The target is the short-chain dehydrogenase/reductase SDR from Rhodococcus.

Target sequence: MSSLPDADVEALTVKAARVHRSLSQLRGRATSRDGDVTIEVSIDGRITKMVVLQGFSRTSPDAVAVVIARTHSEALADAEAAASEVRRELTQDYRVARIVDRIAAEGPSLHVDNNWTNDRKSIYDKW

Starting nanobody sequence: QVQLVETGGGLVQPGGSLRLSCTASGFTSVFSSDYWVRQAPGKGLEWLSEIMVLLGTTSYADSVKGRFTISRDNAKNTLYLQMNSLQPDDTAVYFCAKGFFLGASSPRGLDYWGQGTQVTVSS

Computed backbone of the complex, before any changes:
């Protein structure tokens, strides 16, 4: 039972809410080399906007697929780089280390993990 | 190598209460969140609640706010869902899940799932 709020927890709760909101609103964007395709993604990789210019219609179907896939990958990388910046506001906060020291003593397998590319399944993969 | 096991489901009368548990084996990152999600018969998945491991902060879907309470016991690496004022439309399979709230995907990208526990609310 906790009888008093932890000052570090309270401060980090405010920061975590701001970080979470920033991540949820974050978009990555890339434009193909010729400028014909621009793709915007959310941090979960979904395409939220795609712009295809009229000149792109002259490209073979196989080449279209390659350009779109490459541009999507670049947009994902842009999103990941921006997300990394936003996360750093929380993960590099000195108060995190203090809280981790306290709660890690409580949990047998709790630890700090800076690797955000962990193997994982989407909600759709479970079905 | 995280495994999640739900317990505590069952049959309950309308207006009743149940407490679900989800025990995790293996490592838990302090930057992870635990989730409760349900699937009613013939319906899709419905996100219900989240608790952050590091901060203990919680959030709820509007459909369960005020009736359901998520909590976590760090010493036991166990997640709980206290469900009060249960109604027939709460009948579903309830899953616990774990994801990284600072991960590359959105907050709803869930990396690990339990097998689910049935909750049935009926006279």
């Amino acid at each position: 039972m906790s009888s008093l709020p932890d000052a570090d927890v309270e401060a980090l709760t405010v920061k975590a809410a701001r970080v979470h909101r920033s991540l949820s609103q974050l978009r990555g964007r890339a434009t193909s080399r010729d400028g014909d395709v621009t793709i915007e993604v959310s941090i979960d990789g979904r395409i939220t906007k795609m712009v295809v210019l009229q000149g792109f219609s002259r490209t073979s179907p196989d080449a279209v697929a390659v350009v779109i896939a490459r541009t999507h990958s670049e947009a994902l990388a842009d999103a990941e780089a921006a997300a990394s910046e936003v996360r750093r506001e929380l993960t590099q906060d000195y108060r995190v280390a203090r809280i981790v020291d306290r709660i890690a003593a409580e949990g047998p397998s709790l630890h700090v993990d800076n690797n955000w590319t962990n193997d994982r399944k989407s909600i759709y993969d479970k079905w | 190598q995280v495994q999640l096991v739900e317990t505590g489901g069952g049959l309950v009368q309308p207006g009743g209460s149940l407490r679900l548990s989800c025990t995790a084996s293996g490592f838990t990152s302090v930057f992870s969140s635990d989730y409760w999600v349900r699937q009613a018969p013939g319906k899709g998945l419905e996100w219900l609640s989240e608790i952050m491991v590091l901060l203990g902060t919680t959030s709820y879907a509007d459909s369960v706010k005020g009736r359901f309470t998520i909590s976590r016991d760090n010493a036991k690496n166990t997640l709980y869902l206290q469900m009060n004022s249960l109604q027939p439309d709460d009948t579903a399979v309830y899953f616990c899940a774990k994801g990284f709230f600072l991960g590359a995907s959105s907050p709803r990208g869930l990396d690990y799932w339990g097998q689910g526990t049935q909750v049935t609310v009926s006279s």

Every structure and outcome here is a computed prediction, with nothing measured in a laboratory.

## Trial 1: S29G/V30P

The CDR1 pair S29G/V30P ranks worse than the starting design, which remains the baseline. The binder's Val30 rests against target Val100, His111 and Val112 and shares a backbone hydrogen bond with His111, while its Ser29 makes only glancing contact. The variant cannot be placed reliably. Proline lacks an amide hydrogen and may disrupt the backbone pairing, and glycine may loosen the loop.

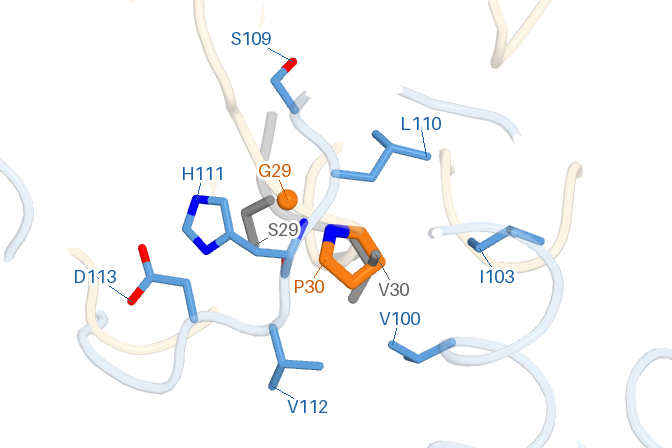
S29G/V30P near target Val100, His111 and Val112, with old side chains in gray, new ones in orange and target residues in blue. Dashes in these pictures mark polar contacts in a single prediction; only those that persist from model to model count as bonds in the text.

## Trial 2: G103A

G103A, in CDR3, is predicted to be advantageous and becomes the baseline. Glycine has no consistent partner, whereas alanine grazes target Ile43, Arg87 and Trp116. The binder shifts, bringing its Phe31 against target Leu90, and its framework Asn74 and Ala75 replace Thr28 in hydrogen bonding to target Ser109. With so little direct contact, the methyl group may act by shaping the loop.

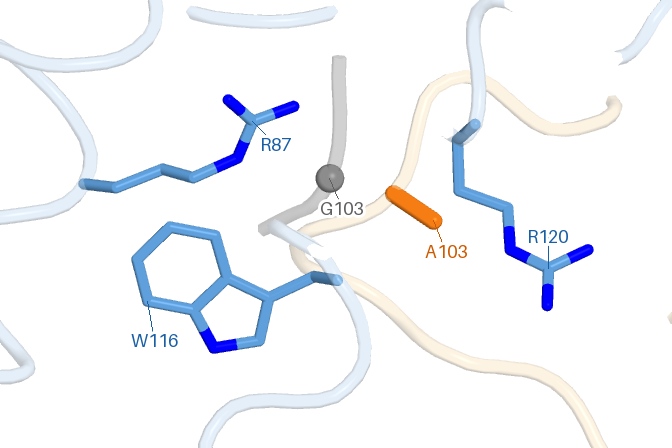
G103A with target Arg87, Trp116 and Arg120.

## Trial 3: V30I

With V30I in CDR1, the nanobody is predicted to bind worse, so valine stays. In the current pose valine touches target Ile103; isoleucine meets target Leu110 and Val112 instead. Both arrangements are hydrophobic, and the contacts do not explain the drop.

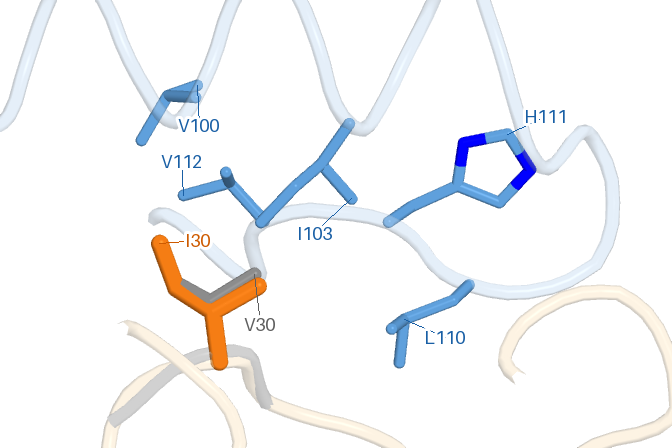
V30I among target Ile103, Leu110 and Val112.

## Trial 4: F27Y/Y112H

F27Y/Y112H is predicted to be damaging and is dropped. In CDR1, the new tyrosine keeps target His111 as a partner but exchanges Asn115 for Ser109. Binder position 112, in CDR3, has no lasting contact before or after. The pose moves, forming some CDR1 contacts while separating binder Val30 from target Ile103 and binder Phe31 from target Leu90. Either mutation could be responsible.

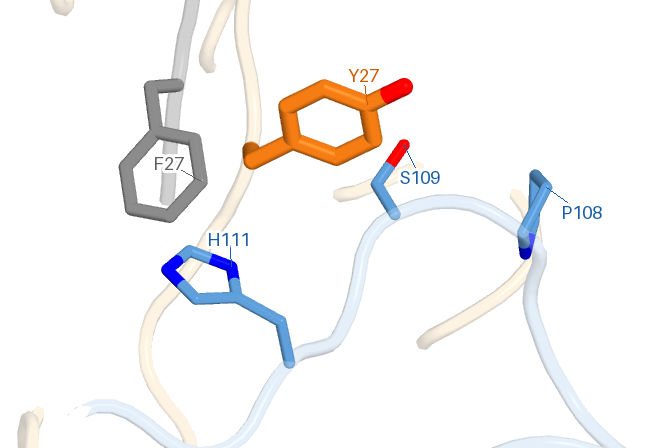
F27Y beside target Pro108, Ser109 and His111, with the old binder overlaid on the new pose.

## Trial 5: F101W

Enlarging a CDR3 ring with F101W ranks worse, leaving the baseline unchanged. Binder Phe101 lies against target His20 and Leu90, and its backbone hydrogen bonds to that histidine. Tryptophan preserves the bond and the leucine contact but leans on target Ala16 in place of His20. Binder Ala75 also loses its bond to target Ser109, so the larger ring may slightly unsettle the wider fit.

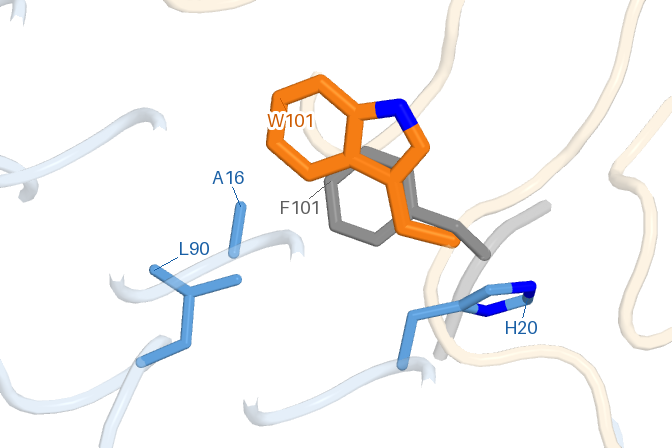
F101W with target Ala16, His20 and Leu90.

## Trial 6: F31R

F31R is predicted to be severely damaging and is discarded. Phe31, in the binder's CDR1, nestles among target Leu90, Thr91, Val96 and Trp116, a largely nonpolar patch. With arginine, no dependable complex emerges. A likely reason is that burying a charge strips away its water, and these neighbours offer no opposite charge in return.

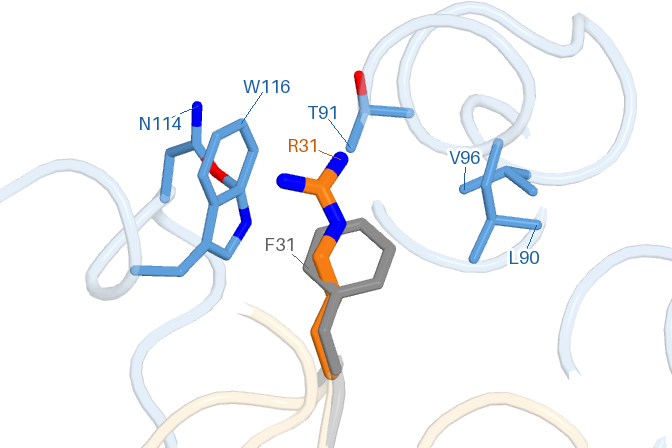
F31R overlaid on the earlier pose, near target Leu90, Thr91, Val96 and Trp116.

## Trial 7: L55V/F101I

The L55V/F101I variant is predicted to bind worse and is not kept. In CDR2, valine holds on to target Leu12 but trades Thr13 for Val9. In CDR3, isoleucine retains the contact and backbone bond with target His20, gains Ala16 and loses Leu90. Both side chains remain hydrophobic but shrink, so they may fill the interface less well, although their effects cannot be separated.

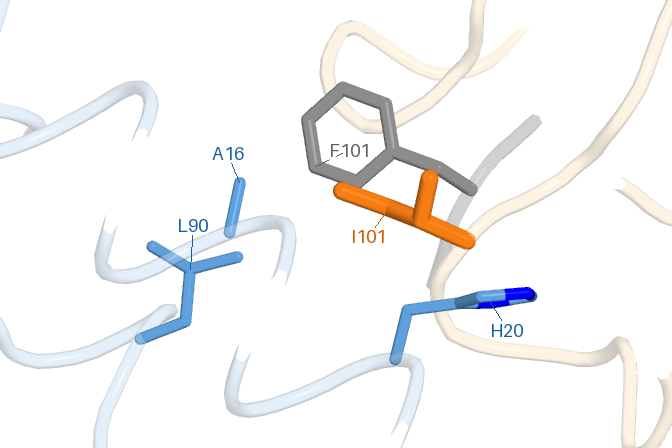
F101I beside target Ala16, His20 and Leu90.

## Trial 8: L54V/L55I

L54V/L55I ranks far worse, and both CDR2 leucines stay. Binder Leu54 normally covers target Val96 and Ile99, while binder Leu55 meets target Leu12 and Thr13. The variant's position on the target is uncertain. Valine and isoleucine branch closer to the backbone than leucine does, which may distort the loop or spoil its fit. Similar hydrophobicity does not make residues interchangeable.

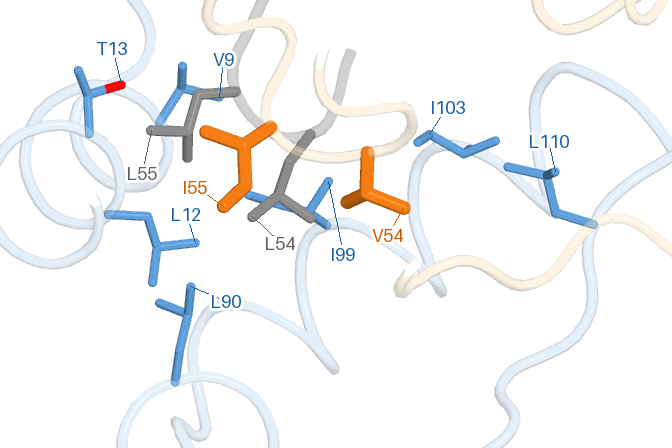
L54V/L55I with target Leu12, Thr13 and Ile99.

## Trial 9: V30W

Placing tryptophan in CDR1 through V30W is predicted to be damaging, so the baseline holds. The ring reaches target Val100, Leu110 and Val112 as well as Ile103, valine's partner. However, the binder moves, and its Asn74 and Ala75 lose their hydrogen bonds to target Ser109. Making room for the ring may cost more than the added packing returns.

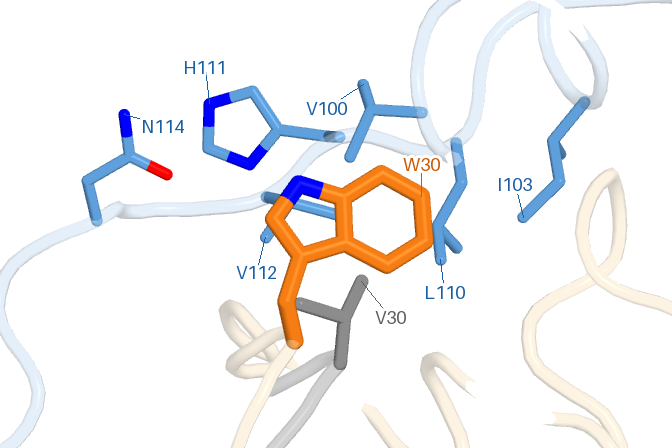
V30W among target Val100, Ile103, Leu110 and Val112.

## Trial 10: V53Y/L55H

Predicted binding is far worse with the CDR2 pair V53Y/L55H, which is set aside. Binder Val53 only brushes target Ile103 and Leu110, while binder Leu55 sits against target Leu12 and Thr13. The variant yields no trustworthy pose. Tyrosine may be too bulky, histidine may be too polar, or both may contribute.

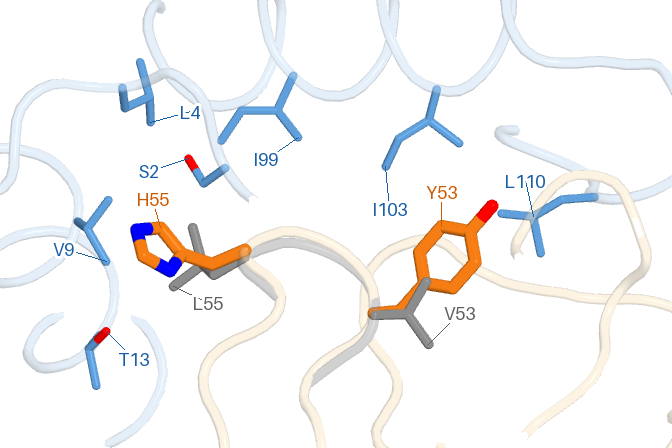
V53Y/L55H overlaid on the earlier pose, near target Thr13, Ile103 and Leu110.

## Trial 11: F100K/P107A

F100K/P107A ranks better, and both CDR3 mutations join the baseline. Binder Phe100 has no stable contact, but lysine lies against target Arg87 and Trp116, plausibly using its long hydrocarbon stem, despite the like charge of target Arg120 nearby. Alanine gives up proline's faint contact with target His20.

The pose shifts too. Binder Thr28 regains its backbone bond with target Ser109, and binder Val30 moves from target Ile103 to Val100. The gain could come from the lysine, from releasing proline's constraint on the loop, or from both.

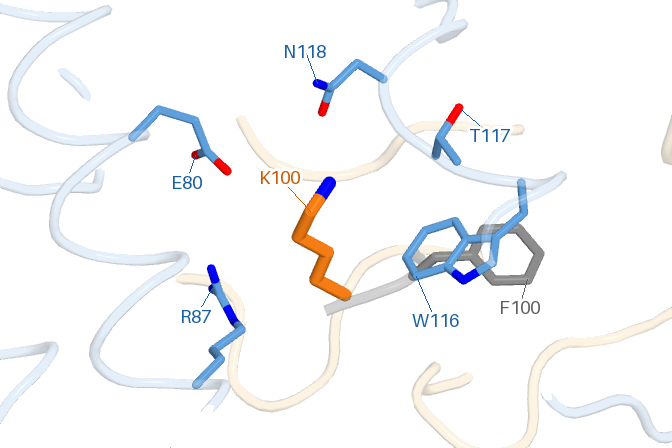
F100K near target Arg87 and Trp116, with the old binder overlaid on the new pose.

## Trial 12: S106G

S106G is predicted to be tolerated, but brings no clear gain and is not adopted. The CDR3 serine skims target Asp44, and glycine loses that touch. Binder Arg108 picks up the aspartate and forms a salt bridge with target Glu80, while CDR1 loses some packing on target Val112 and rearranges around Trp116. These changes may roughly cancel.

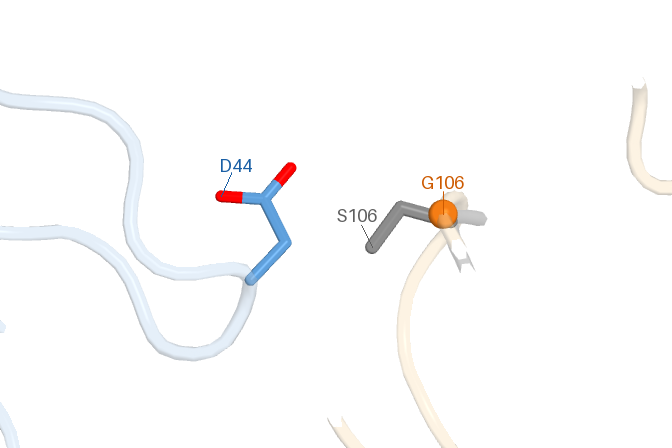
S106G beside target Asp44.

## Trial 13: F27Y/F101D

Combining mutations in CDR1 and CDR3, F27Y/F101D ranks far worse and is rejected. In the baseline, binder Phe27 touches target Ser109 and His111. Binder Phe101 now presses against target Arg87, Leu90 and Thr91, with a backbone hydrogen bond to the arginine. No convincing pose is found for the variant. Aspartate is the stronger suspect, since it replaces a broad nonpolar ring with a short charged group.

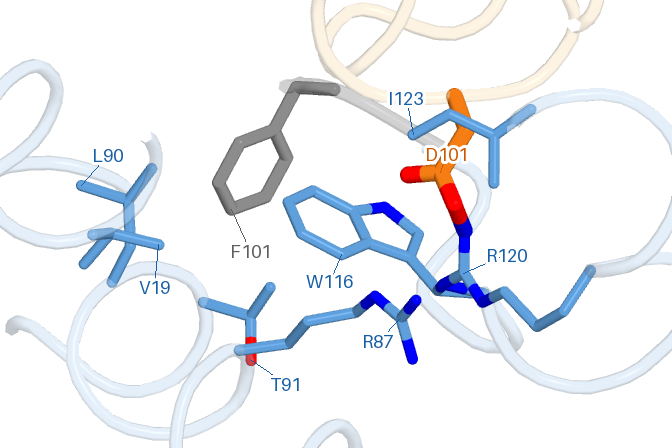
F101D with target Arg87, Leu90 and Thr91.

## Trial 14: F27Q

F27Q leaves the ranking about level, and the baseline stands. Glutamine maintains this CDR1 position's contact with target His111 but not Ser109, and neighbouring binder Thr28 gains a hydrogen bond to the histidine. An aromatic ring appears dispensable here.

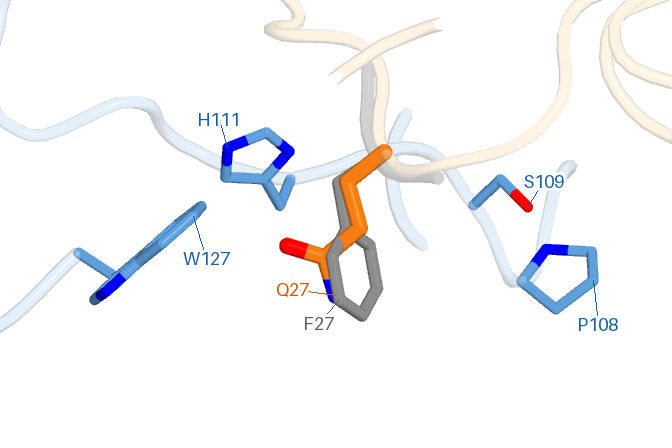
F27Q near target Pro108, Ser109 and His111.

## Trial 15: F27Y

On its own, F27Y is predicted to be tolerated, ranking about the same, so phenylalanine stays. Tyrosine meets the same target residues, Ser109 and His111, and its hydroxyl seems to matter little. Because trial 13 shares this baseline, the result points to F101D as the main cause of that large loss. It says less about trial 4, which has a different baseline.

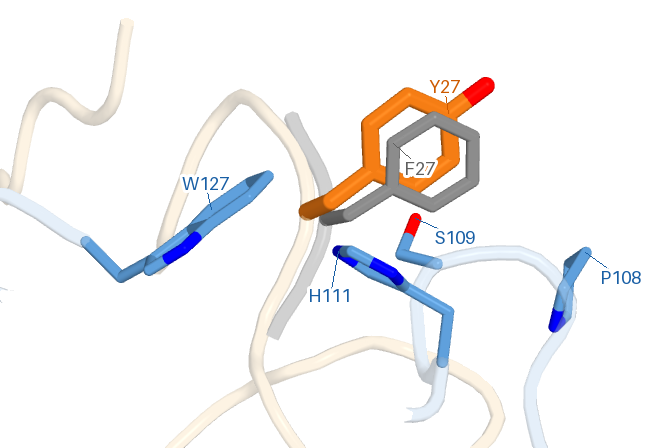
F27Y alongside target Pro108, Ser109 and His111.

## Trial 16: L102F

The CDR3 mutation L102F is predicted to be advantageous and is carried forward. Leucine contacts Val19, His20 and Leu23 on a target helix; phenylalanine spans Ala16, His20 and Leu23 and keeps the backbone bond to target Arg87. Its flat ring may cover these successive helical turns more fully. Binder Lys100 is also no longer close to target Arg120, which may ease repulsion.

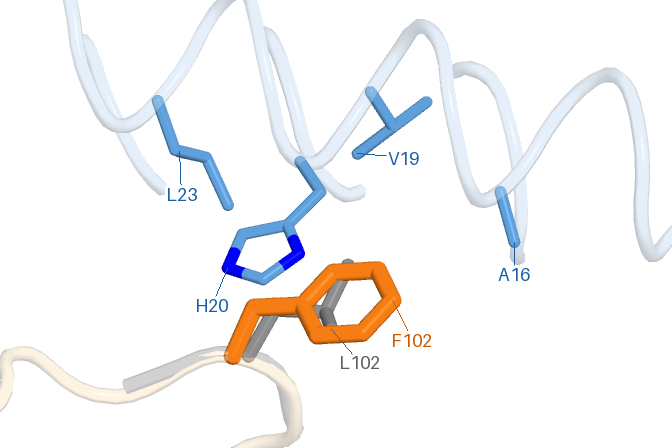
L102F against target Ala16, Val19, His20 and Leu23.

## Trial 17: G99L/F102L

G99L/F102L is predicted to bind far worse, and neither CDR3 mutation is retained. Binder Gly99 lightly touches target Trp116, whereas Leu99 takes up target His20. The restored Leu102 leaves that helix for target Arg87, Leu90 and Trp116, and in the shifted pose binder Lys100 and Phe101 lose their hold on the arginine. F102L alone would simply undo trial 16, so added bulk at binder position 99 probably deepens the loss by rearranging the loop.

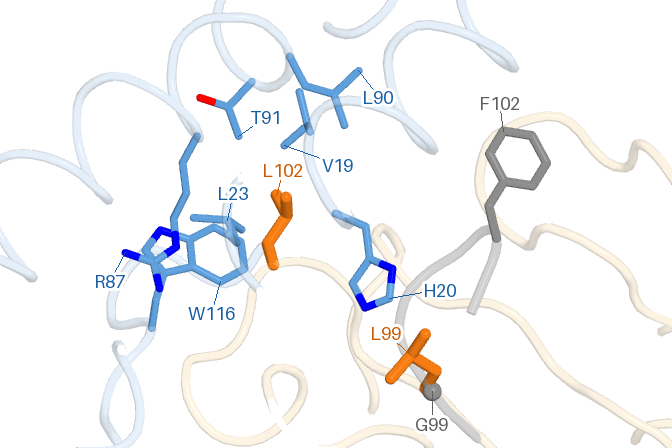
G99L/F102L near target His20, Arg87, Leu90 and Trp116, with the old binder overlaid on the new pose.

## Trial 18: S32M/S105R

S32M/S105R ranks about even with the baseline and is left out. In CDR1, methionine rests on target Trp116 as serine does. In CDR3, arginine finds no steady partner, losing serine's slight contact with target Asp44. New hydrogen bonds from binder Ser29 and Ala75 to the backbones of target Asp113 and Glu106, respectively, may offset packing lost by binder Val30.

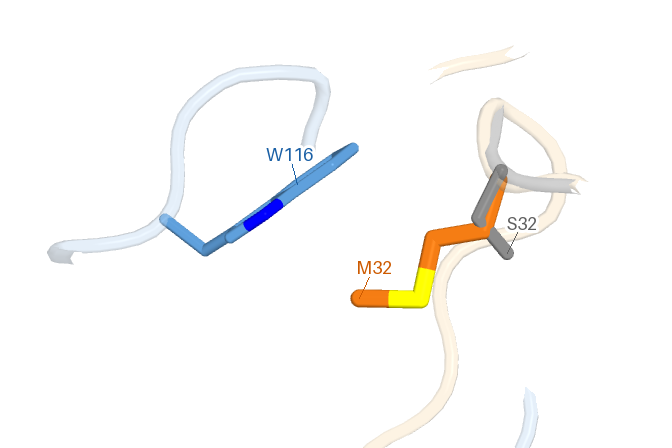
S32M beside target Trp116.

## The resulting design

The best design is the trial 16 variant, carrying F100K/L102F/G103A/P107A. It ranks far better than the start, and its interface is predicted with confidence.

Final sequence: QVQLVETGGGLVQPGGSLRLSCTASGFTSVFSSDYWVRQAPGKGLEWLSEIMVLLGTTSYADSVKGRFTISRDNAKNTLYLQMNSLQPDDTAVYFCAKGKFFAASSARGLDYWGQGTQVTVSS

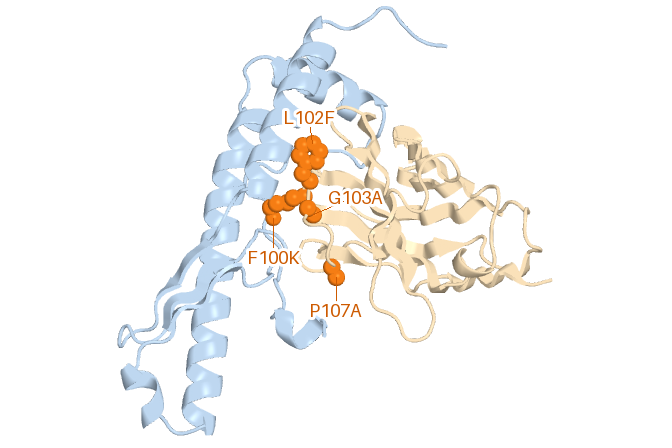
The whole complex, with the target in pale blue, the binder in pale orange and the F100K/L102F/G103A/P107A side chains as orange spheres.

The predictions favor closely fitted hydrophobic side chains in CDR1 and CDR2. Binder Phe31 covers target Thr91, Val96 and Val100, binder Leu54 meets target Val96 and Ile99, and binder Leu55 meets target Leu12. The backbones of binder Thr28 and Val30 pair with the target loop containing Ser109 and His111, and framework Asn74 hydrogen bonds to target Glu106. Binder position 27 is more permissive, accepting glutamine or tyrosine.

In CDR3, they favor phenylalanine at 101, against target Arg87, Leu90 and Thr91, and at 102, along target Ala16, His20 and Leu23, with both backbones bonded to the arginine. Alanine is preferred to glycine at binder position 103, and binder Lys100 and Ala107 are favored as a pair.

The changes to avoid in the binder, on these predictions, are charges in place of Phe31 or Phe101, larger residues at 30 or 101, probably bulk at 99, and replacing both CDR2 leucines with side chains that branch near the backbone.